User: The target is subtilisin-like protease SBT1.7.

Target sequence: MGSTGGSGSGTGSTVVKHTRTLTNVGPPGTYKVSTSSSSDSVKISVDPATLTFSQTNEKQSYTVTFTAPSMPSNTNEFARIEWSDGKHVVGSPVAISWT

Starting nanobody, numbered sequentially along the chain: EVQLVESGGGLVQAGGSLRLSCAASGSYTLGNMTRWYRQAPGKQRELVASILNGVNTNYVDSVKGRFTISRDNAENTLYLQMNSLKPEDTAVYYCWDFDYRRSFNKYWGQGTQVTVSS

Predicted complex (target, then binder):
């Protein structure tokens, strides 16, 4: 999936998985994920839901699963995946398109 | 607090036309994605029309060719022109506002009733 844009497309109800990487640019800490979407029909799950970093510049991976219904062509929805340690928030916007 | 206010609903005969408007309260500027939804009695709310960045309009099949979504950015207003109205278009129509580049908040209007008699 691309930077601010990834795309999911499908026929029928579809499940799309993407693996992403979060880099810790700060001190050691634990980040919890939260998600939001422009559509209640798009379900988002993230595994793992918590990432613990032991050092600066450490990278850890997570998998995002989108479950979405079939939609007409040219339908666009947007999601945001945010990681927070209570003090800092980093977000990753995701574009979802049906073609 | 952001409030979206719809107007232009009412009772109209089949085959008639209505133009719905949606304006935001105060200094709030409508986001880059705005939509009209509707909810008929006993049914779930459904998307009617969407406009994104002035680039992408989309319509549910049942209204294509009859309804037109548009924006007037100078007036900060979203419109839905509804032509050739049918009794099955009877519903409460809701304005919906969203901006994926700003707060990622969704805002809903209170709704305006459209009733199409045969």
């Amino acid at each position: 999936m691309g930077s601010t844009g990834g795309s999911g497309s499908g026929t029928g109800s579809t499940v799309v998985k993407h693996t992403r990487t979060l880099t810790n640019v700060g001190p050691p800490g634990t980040y919890k994920v939260s998600t939001s979407s422009s559509s209640d029909s798009v379900k988002i799950s993230v595994d793992p839901a918590t990432l613990t970093f032991s050092q600066t510049n450490e990278k850890q991976s997570y998998t995002v699963t989108f479950t979405a219904p079939s939609m007409p062509s040219n339908t666009n929805e947007f999601a945001r995946i945010e990681w927070s340690d209570g003090k800092h928030v980093v977000g990753s916007p995701v574009a979802i398109s049906w073609t | 607090e952001v409030q979206l206010v719809e107007s232009g609903g009412g009772l109209v005969q089949a085959g008639g036309s209505l133009r719905l408007s949606c304006a935001a309260s105060g200094s709030y500027t409508l986001g880059n994605m705005t939509r009209w939804y509707r909810q008929a009695p006993g049914k779930q709310r459904e998307l009617v029309a969407s406009i994104l960045n002035g680039v992408n309009t989309n319509y549910v099949d049942s209204v294509k060719g009859r309804f037109t979504i548009s924006r007037d950015n100078a007036e900060n207003t979203l419109y839905l022109q509804m032509n050739s109205l049918k009794p099955e278009d009877t519903a409460v129509y809701y304005c919906w506002d969203f901006d994926y580049r700003r707060s990622f908040n969704k805002y809903w209007g209170q709704g305006t009733q459209v009733t199409v008699s045969s």

Expert: All structures and binding changes here are computed predictions, not experimental observations.

User: Consider R35L, S103N and F104S in the nanobody. Do they raise, lower or preserve binding?

Expert: They lower predicted binding sharply, so the starting design stays as the reference. There, binder R35 forms a salt bridge with target E77 and hydrogen-bonds to the N76 backbone, while binder F104 rests against target S36, S37 and F78 through R80. The mutant has no reliable pose, plausibly because it gives up both a charge pair and a broad packing surface.

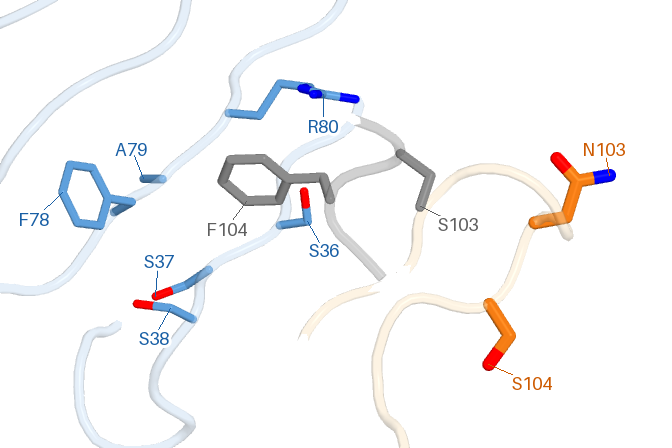
F104S and S103N are overlaid on the reference pose near target S36, F78 and R80, with old side chains gray, new ones orange and target residues blue. Dashes in these pictures mark polar contacts in a single prediction; the text follows the consensus of the predictions, so the two can differ.

User: If Y100R, R102H and S103F were the only differences from the reference, would binding remain the same?

Expert: No, it is predicted to decrease. In the reference, binder Y100 lies against target F78, and the binder's R102 backbone hydrogen-bonds to target R80. The mutant cannot be placed with confidence, and the three changes cannot be judged separately.

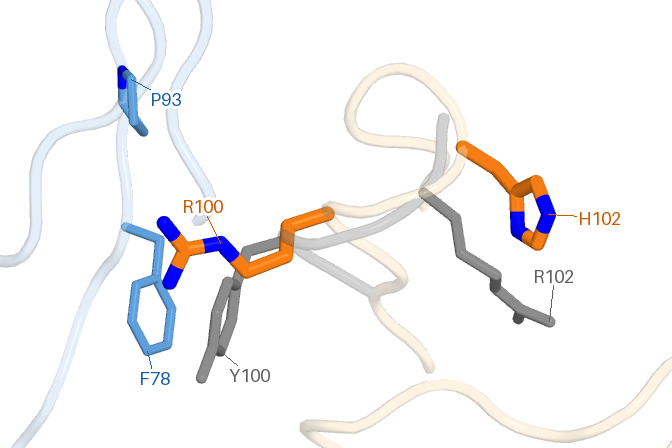
Y100R and R102H are shown with target F78 and P93.

User: Suppose L52Q, N58D and F104L were present. Would the nanobody become a poorer binder?

Expert: No, a far better one in the predictions, and this mutant becomes the reference. The pose shifts: binder L104 sits against target S34, T35, S36, R80 and E82, with a backbone hydrogen bond to S36. Binder Q52 keeps contact with target F78 but not N76, and binder D58 lacks the old hydrogen bond to target T75.

Elsewhere, binder R35 moves its hydrogen bond from the target's N76 backbone to that of S38, and binder R102 loses its bond to target R80. Leucine may let the CDR3 loop settle along the target strand, but no single change can take the credit.

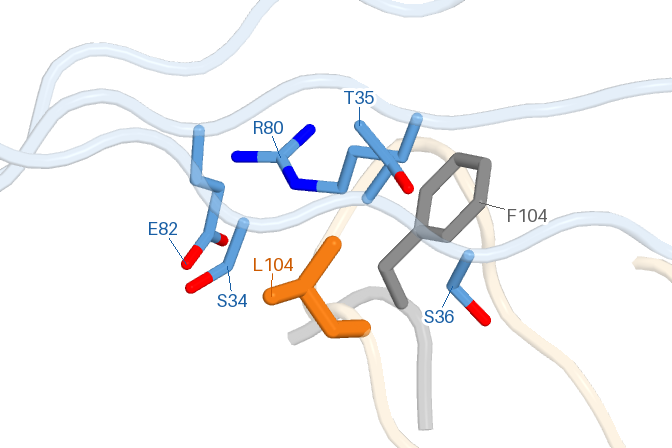
F104L is shown near target S34, S36, R80 and E82, with the old binder overlaid on the new pose.

User: Do S103F, L104Y and K106S cost us anything in binding?

Expert: Yes, much of the predicted binding is lost, and no dependable pose emerges. Tyrosine may be too bulky for the place binder L104 occupies, and serine may be too short to reproduce binder K106's hydrogen bond to the target S37 backbone.

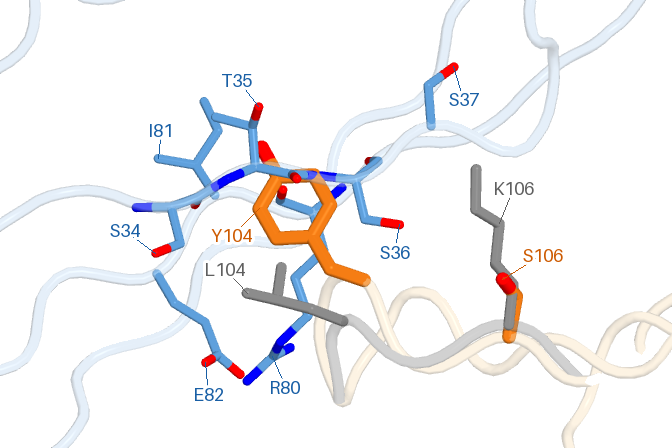
L104Y and K106S are overlaid on the reference pose near target S36, S37 and R80.

User: Consider R101P. Does it raise, lower or preserve binding?

Expert: It greatly lowers predicted binding. The backbone of binder R101 hydrogen-bonds to target R80 in the reference, whereas the mutant's placement is uncertain. Proline lacks an amide hydrogen and restricts backbone angles, so it probably disturbs this part of CDR3.

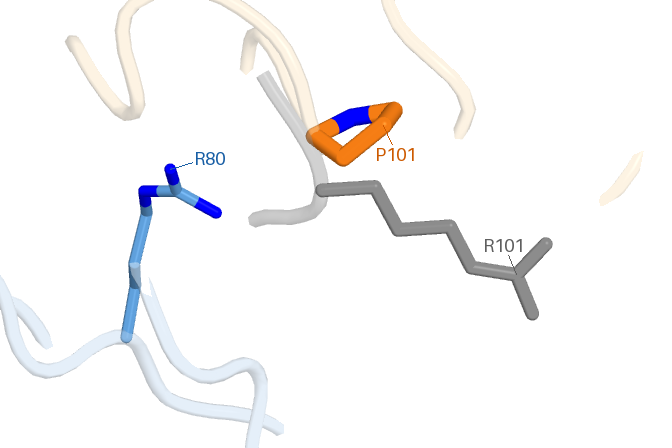
R101P is overlaid on the reference pose beside target R80.

User: If only Y100R, S103F and K106R were introduced, would binding remain the same?

Expert: No, it is expected to fall steeply. Binder Y100 now contacts target F78 and P93 and makes a backbone hydrogen bond to R80. A positive charge may suit that neighborhood poorly, though with three changes and no trustworthy pose, the cause stays open.

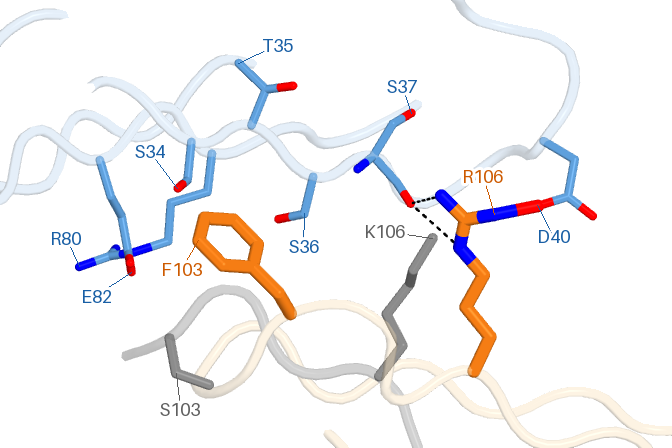
K106R and S103F are shown with target S37, D40, R80 and E82.

User: Suppose M33Q, R35N and Y100L were present. Would this be a poorer binder?

Expert: Yes, a much poorer one by prediction, with no settled pose. Binder M33 and Y100 both touch target F78 in the reference, and binder R35 pairs with target E77. Asparagine cannot keep that salt bridge, and the altered packing may add to the loss.

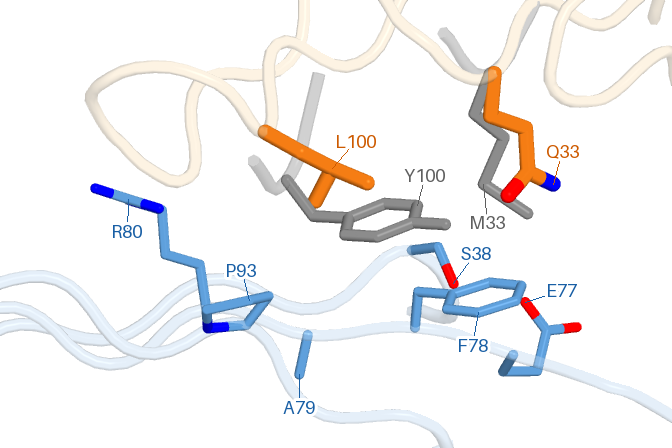
Y100L and M33Q are overlaid on the reference pose near target S38, F78 and P93.

User: Do Y100H, R102P and L104Y cost any binding?

Expert: Yes, the predicted loss is large. Binder Y100 and L104 both pack near target R80, which binder R102 only grazes. The new contacts are uncertain, but proline could distort the loop while tyrosine crowds the target strand.

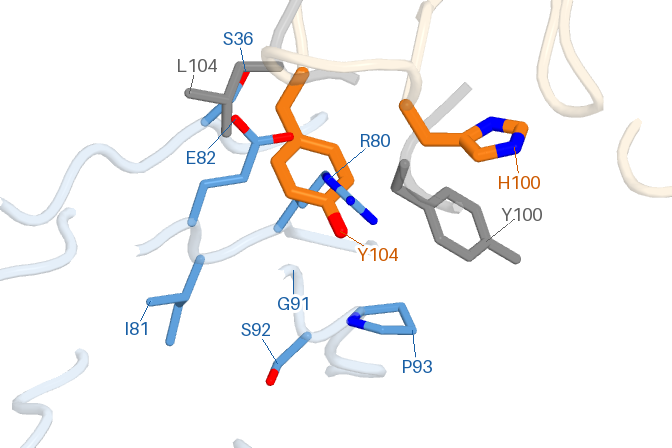
L104Y and Y100H are overlaid on the reference pose near target S36, R80, E82 and P93.

User: Consider F98Q. Does binding rise, fall or hold?

Expert: Predicted binding falls sharply. The ring of binder F98 covers target S36, S37 and S38, and the glutamine mutant finds no convincing pose. Although serines are polar, their small size probably leaves a shallow surface that a broad ring covers better than a flexible amide.

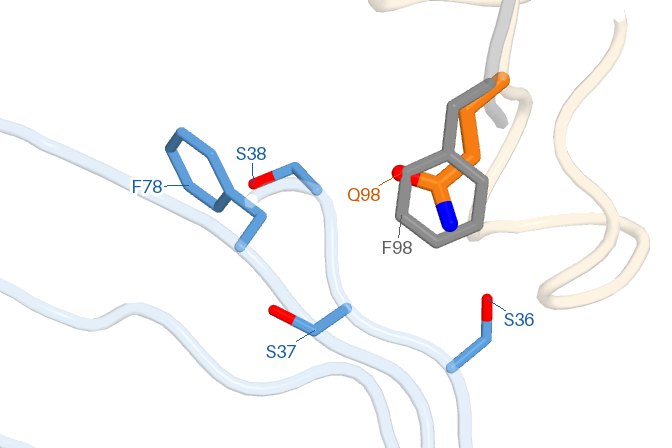
F98Q is overlaid on the reference pose near target S36, S37, S38 and F78.

User: If F98P, L104Y and K106Y were the only differences, would binding stay the same?

Expert: No, it is predicted to decrease greatly. All three original binder residues meet the target stretch from S34 to S38. The mutant has no reliable placement, perhaps because packing and hydrogen bonding along that stretch are disturbed together.

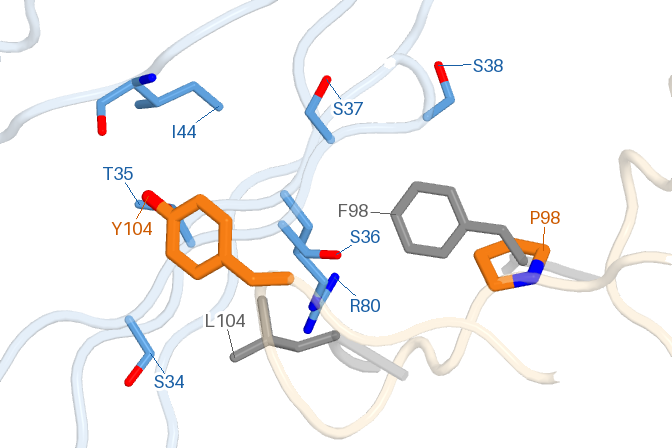
L104Y and F98P are overlaid on the reference pose along target S34 through S38.

User: Suppose Y100Q were present. Would the nanobody bind more poorly?

Expert: No, it is predicted to bind better, and this mutant becomes the reference. Binder Q100 keeps tyrosine's contacts with target F78 and P93 and the backbone hydrogen bond to R80, and also reaches target A79. Binder N32 and F98 gain contact with target F78, although F98 leaves target S37. A slimmer, neutral side chain may let its neighbors close around the target's ring.

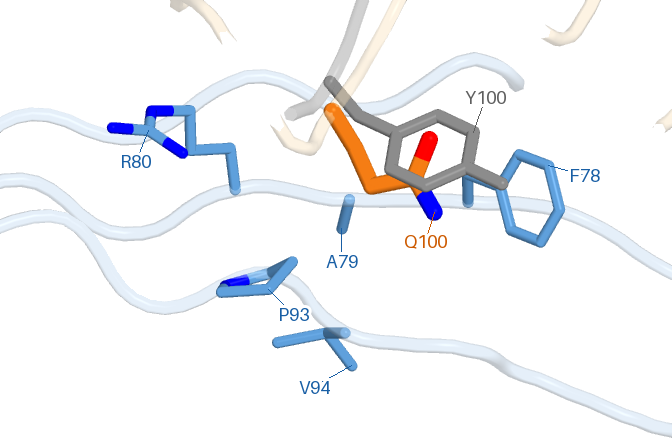
Y100Q is shown with target F78, A79, R80 and P93.

User: Do M33V, R101K and L104V cost us any binding?

Expert: Yes, a great deal in the predictions. Each new residue keeps its predecessor's target partners. Binder N32 loses contact with target F78, while binder Q100 gains hydrogen bonds to the backbone of target A79 and V94. The shorter valines may pack less snugly, but the contacts do not explain so large a loss.

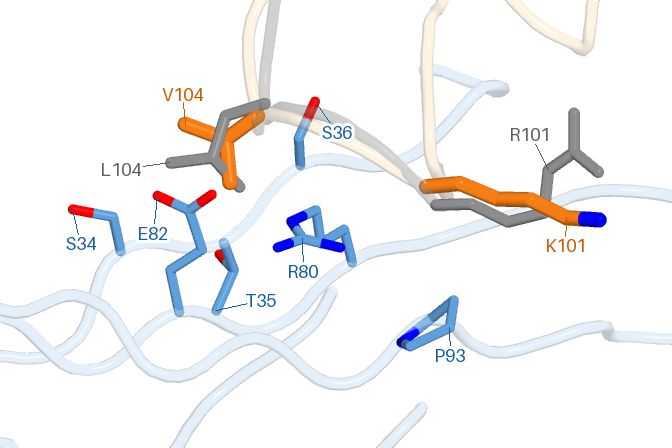
L104V and R101K are shown with target S34, S36, R80 and E82.

User: Consider L104E. Does it raise, lower or preserve binding?

Expert: It lowers predicted binding severely and leaves the pose unresolved. Binder L104 lies between the target's S34 to S36 segment and its R80 and E82. Glutamate would probably have to shed water there and sit near the like charge of E82, costs that R80 apparently cannot offset.

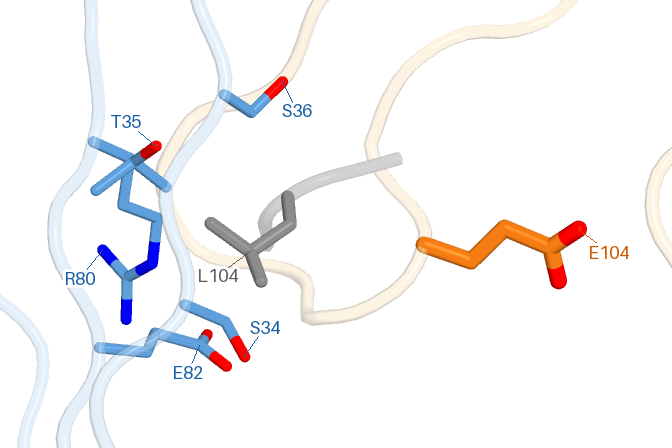
L104E is overlaid on the reference pose near target S36, R80 and E82.

User: With only R35L, N53H and L104A added, would binding remain the same?

Expert: No, a large decrease is predicted, without a clear pose. Binder N53 only brushes target F78, whereas binder R35 supplies the salt bridge to target E77 and binder L104 spans two target strands. Losing the charge and shrinking the leucine could both contribute.

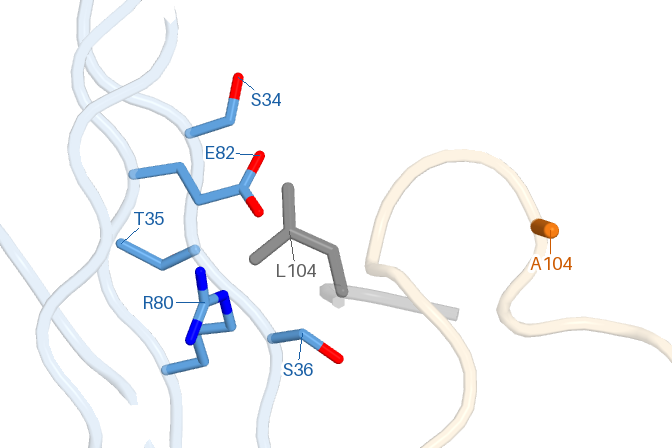
L104A is overlaid on the reference pose near target S34, S36, R80 and E82.

User: Suppose R102Y were present. Would this become a poorer binder?

Expert: Yes, far poorer as modelled. Binder R102 makes only glancing contact with target R80 and E82, and the mutant cannot be reliably positioned, so the contacts do not explain this. Arginine might support the loop's shape or attract target E82 from a distance.

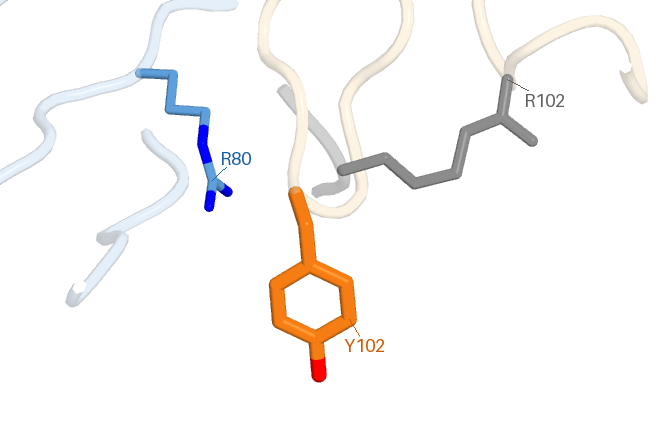
R102Y is overlaid on the reference pose beside target R80.

User: Does R35S cost anything in binding?

Expert: Yes, predicted binding drops heavily, and the pose becomes uncertain. Binder R35, in CDR1, reaches both the charge of target E77 and the backbone of target S38. Serine is short and neutral, so this lone change suggests that arginine's reach, charge or both are important.

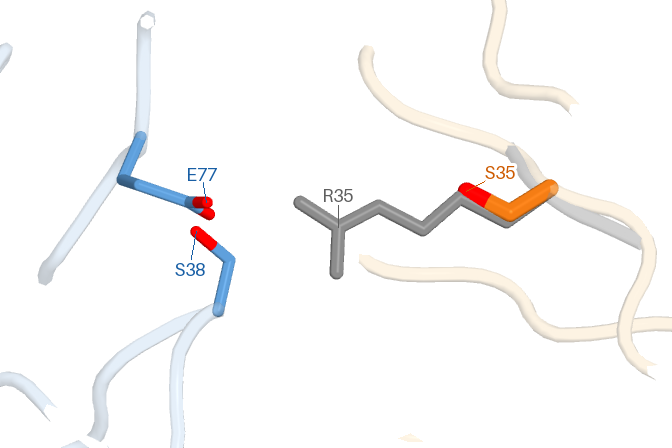
R35S is overlaid on the reference pose near target S38 and E77.

User: Consider R101N, S103D and L104I. Is binding raised, lowered or preserved?

Expert: It is lowered in the predictions. Binder N101 retains the backbone hydrogen bond to target R80, binder D103 stays peripheral, and binder I104 meets the same residues as leucine. Binder N32 loses its packing against target F78, but otherwise the contacts offer little explanation.

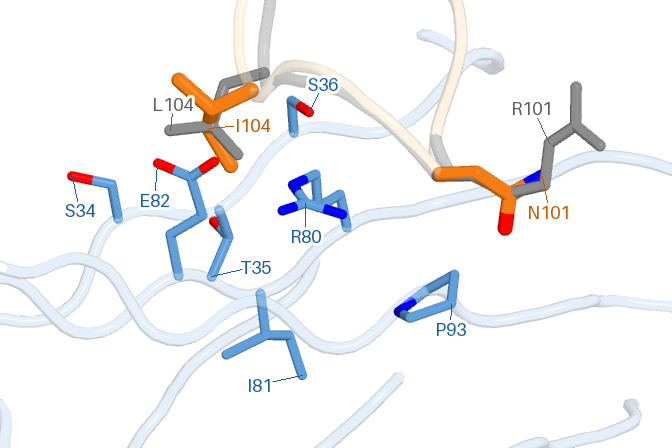
L104I and R101N are shown with target S34, S36, R80 and E82.

User: If N32G, N53H and L104I were the only differences, would binding remain the same?

Expert: No, it is predicted to decrease sharply. Binder G32 scarcely reaches target F78, although binder H53 now rests against it. Binder I104 keeps most of leucine's contacts but loses target R80. The histidine contact may not make up for the lost packing, though the changes cannot be separated.

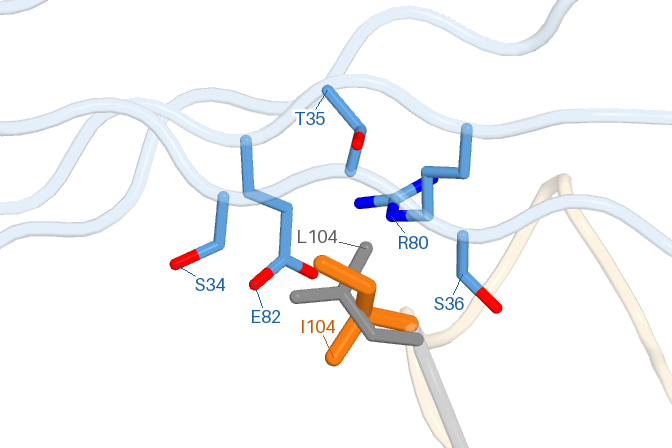
L104I is shown with target S34, T35, S36, R80 and E82.

User: Which design is best overall?

Expert: The one carrying L52Q, N58D, Y100Q and F104L. It is predicted to bind far better than the start, with moderate confidence in its modelled interface.

Its sequence is: EVQLVESGGGLVQAGGSLRLSCAASGSYTLGNMTRWYRQAPGKQRELVASIQNGVNTDYVDSVKGRFTISRDNAENTLYLQMNSLKPEDTAVYYCWDFDQRRSLNKYWGQGTQVTVSS

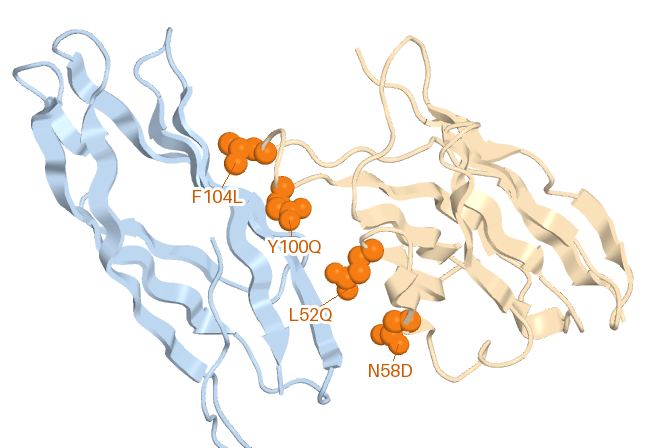
The whole final complex has the target in pale blue and the binder in pale orange, with side chains changed from the start as orange spheres.

User: What does this target want from a binder?

Expert: The predictions favor a binder that covers target S34 through S38, surrounds target F78 and pairs with target E77. Single changes support a long, positive arginine at binder position 35, an aromatic ring at 98, glutamine over tyrosine at 100, and nonpolar leucine over glutamate at 104. Binder N32, M33 and Q52 complete the packing around target F78, while binder W96 and K106 meet target S38 and S37, respectively. The CDR3 backbone takes part too, bonding from positions 100 and 101 to target R80 and from 104 to target S36.

On the binder, the predictions argue against serine at 35, glutamine at 98, proline at 101, a negative charge at 104, and tyrosine in place of R102 despite its sparse contacts. Mutants replacing L104 with tyrosine, alanine, valine or isoleucine also fare worse, but always alongside other changes, so the preference for leucine's exact shape is less certain.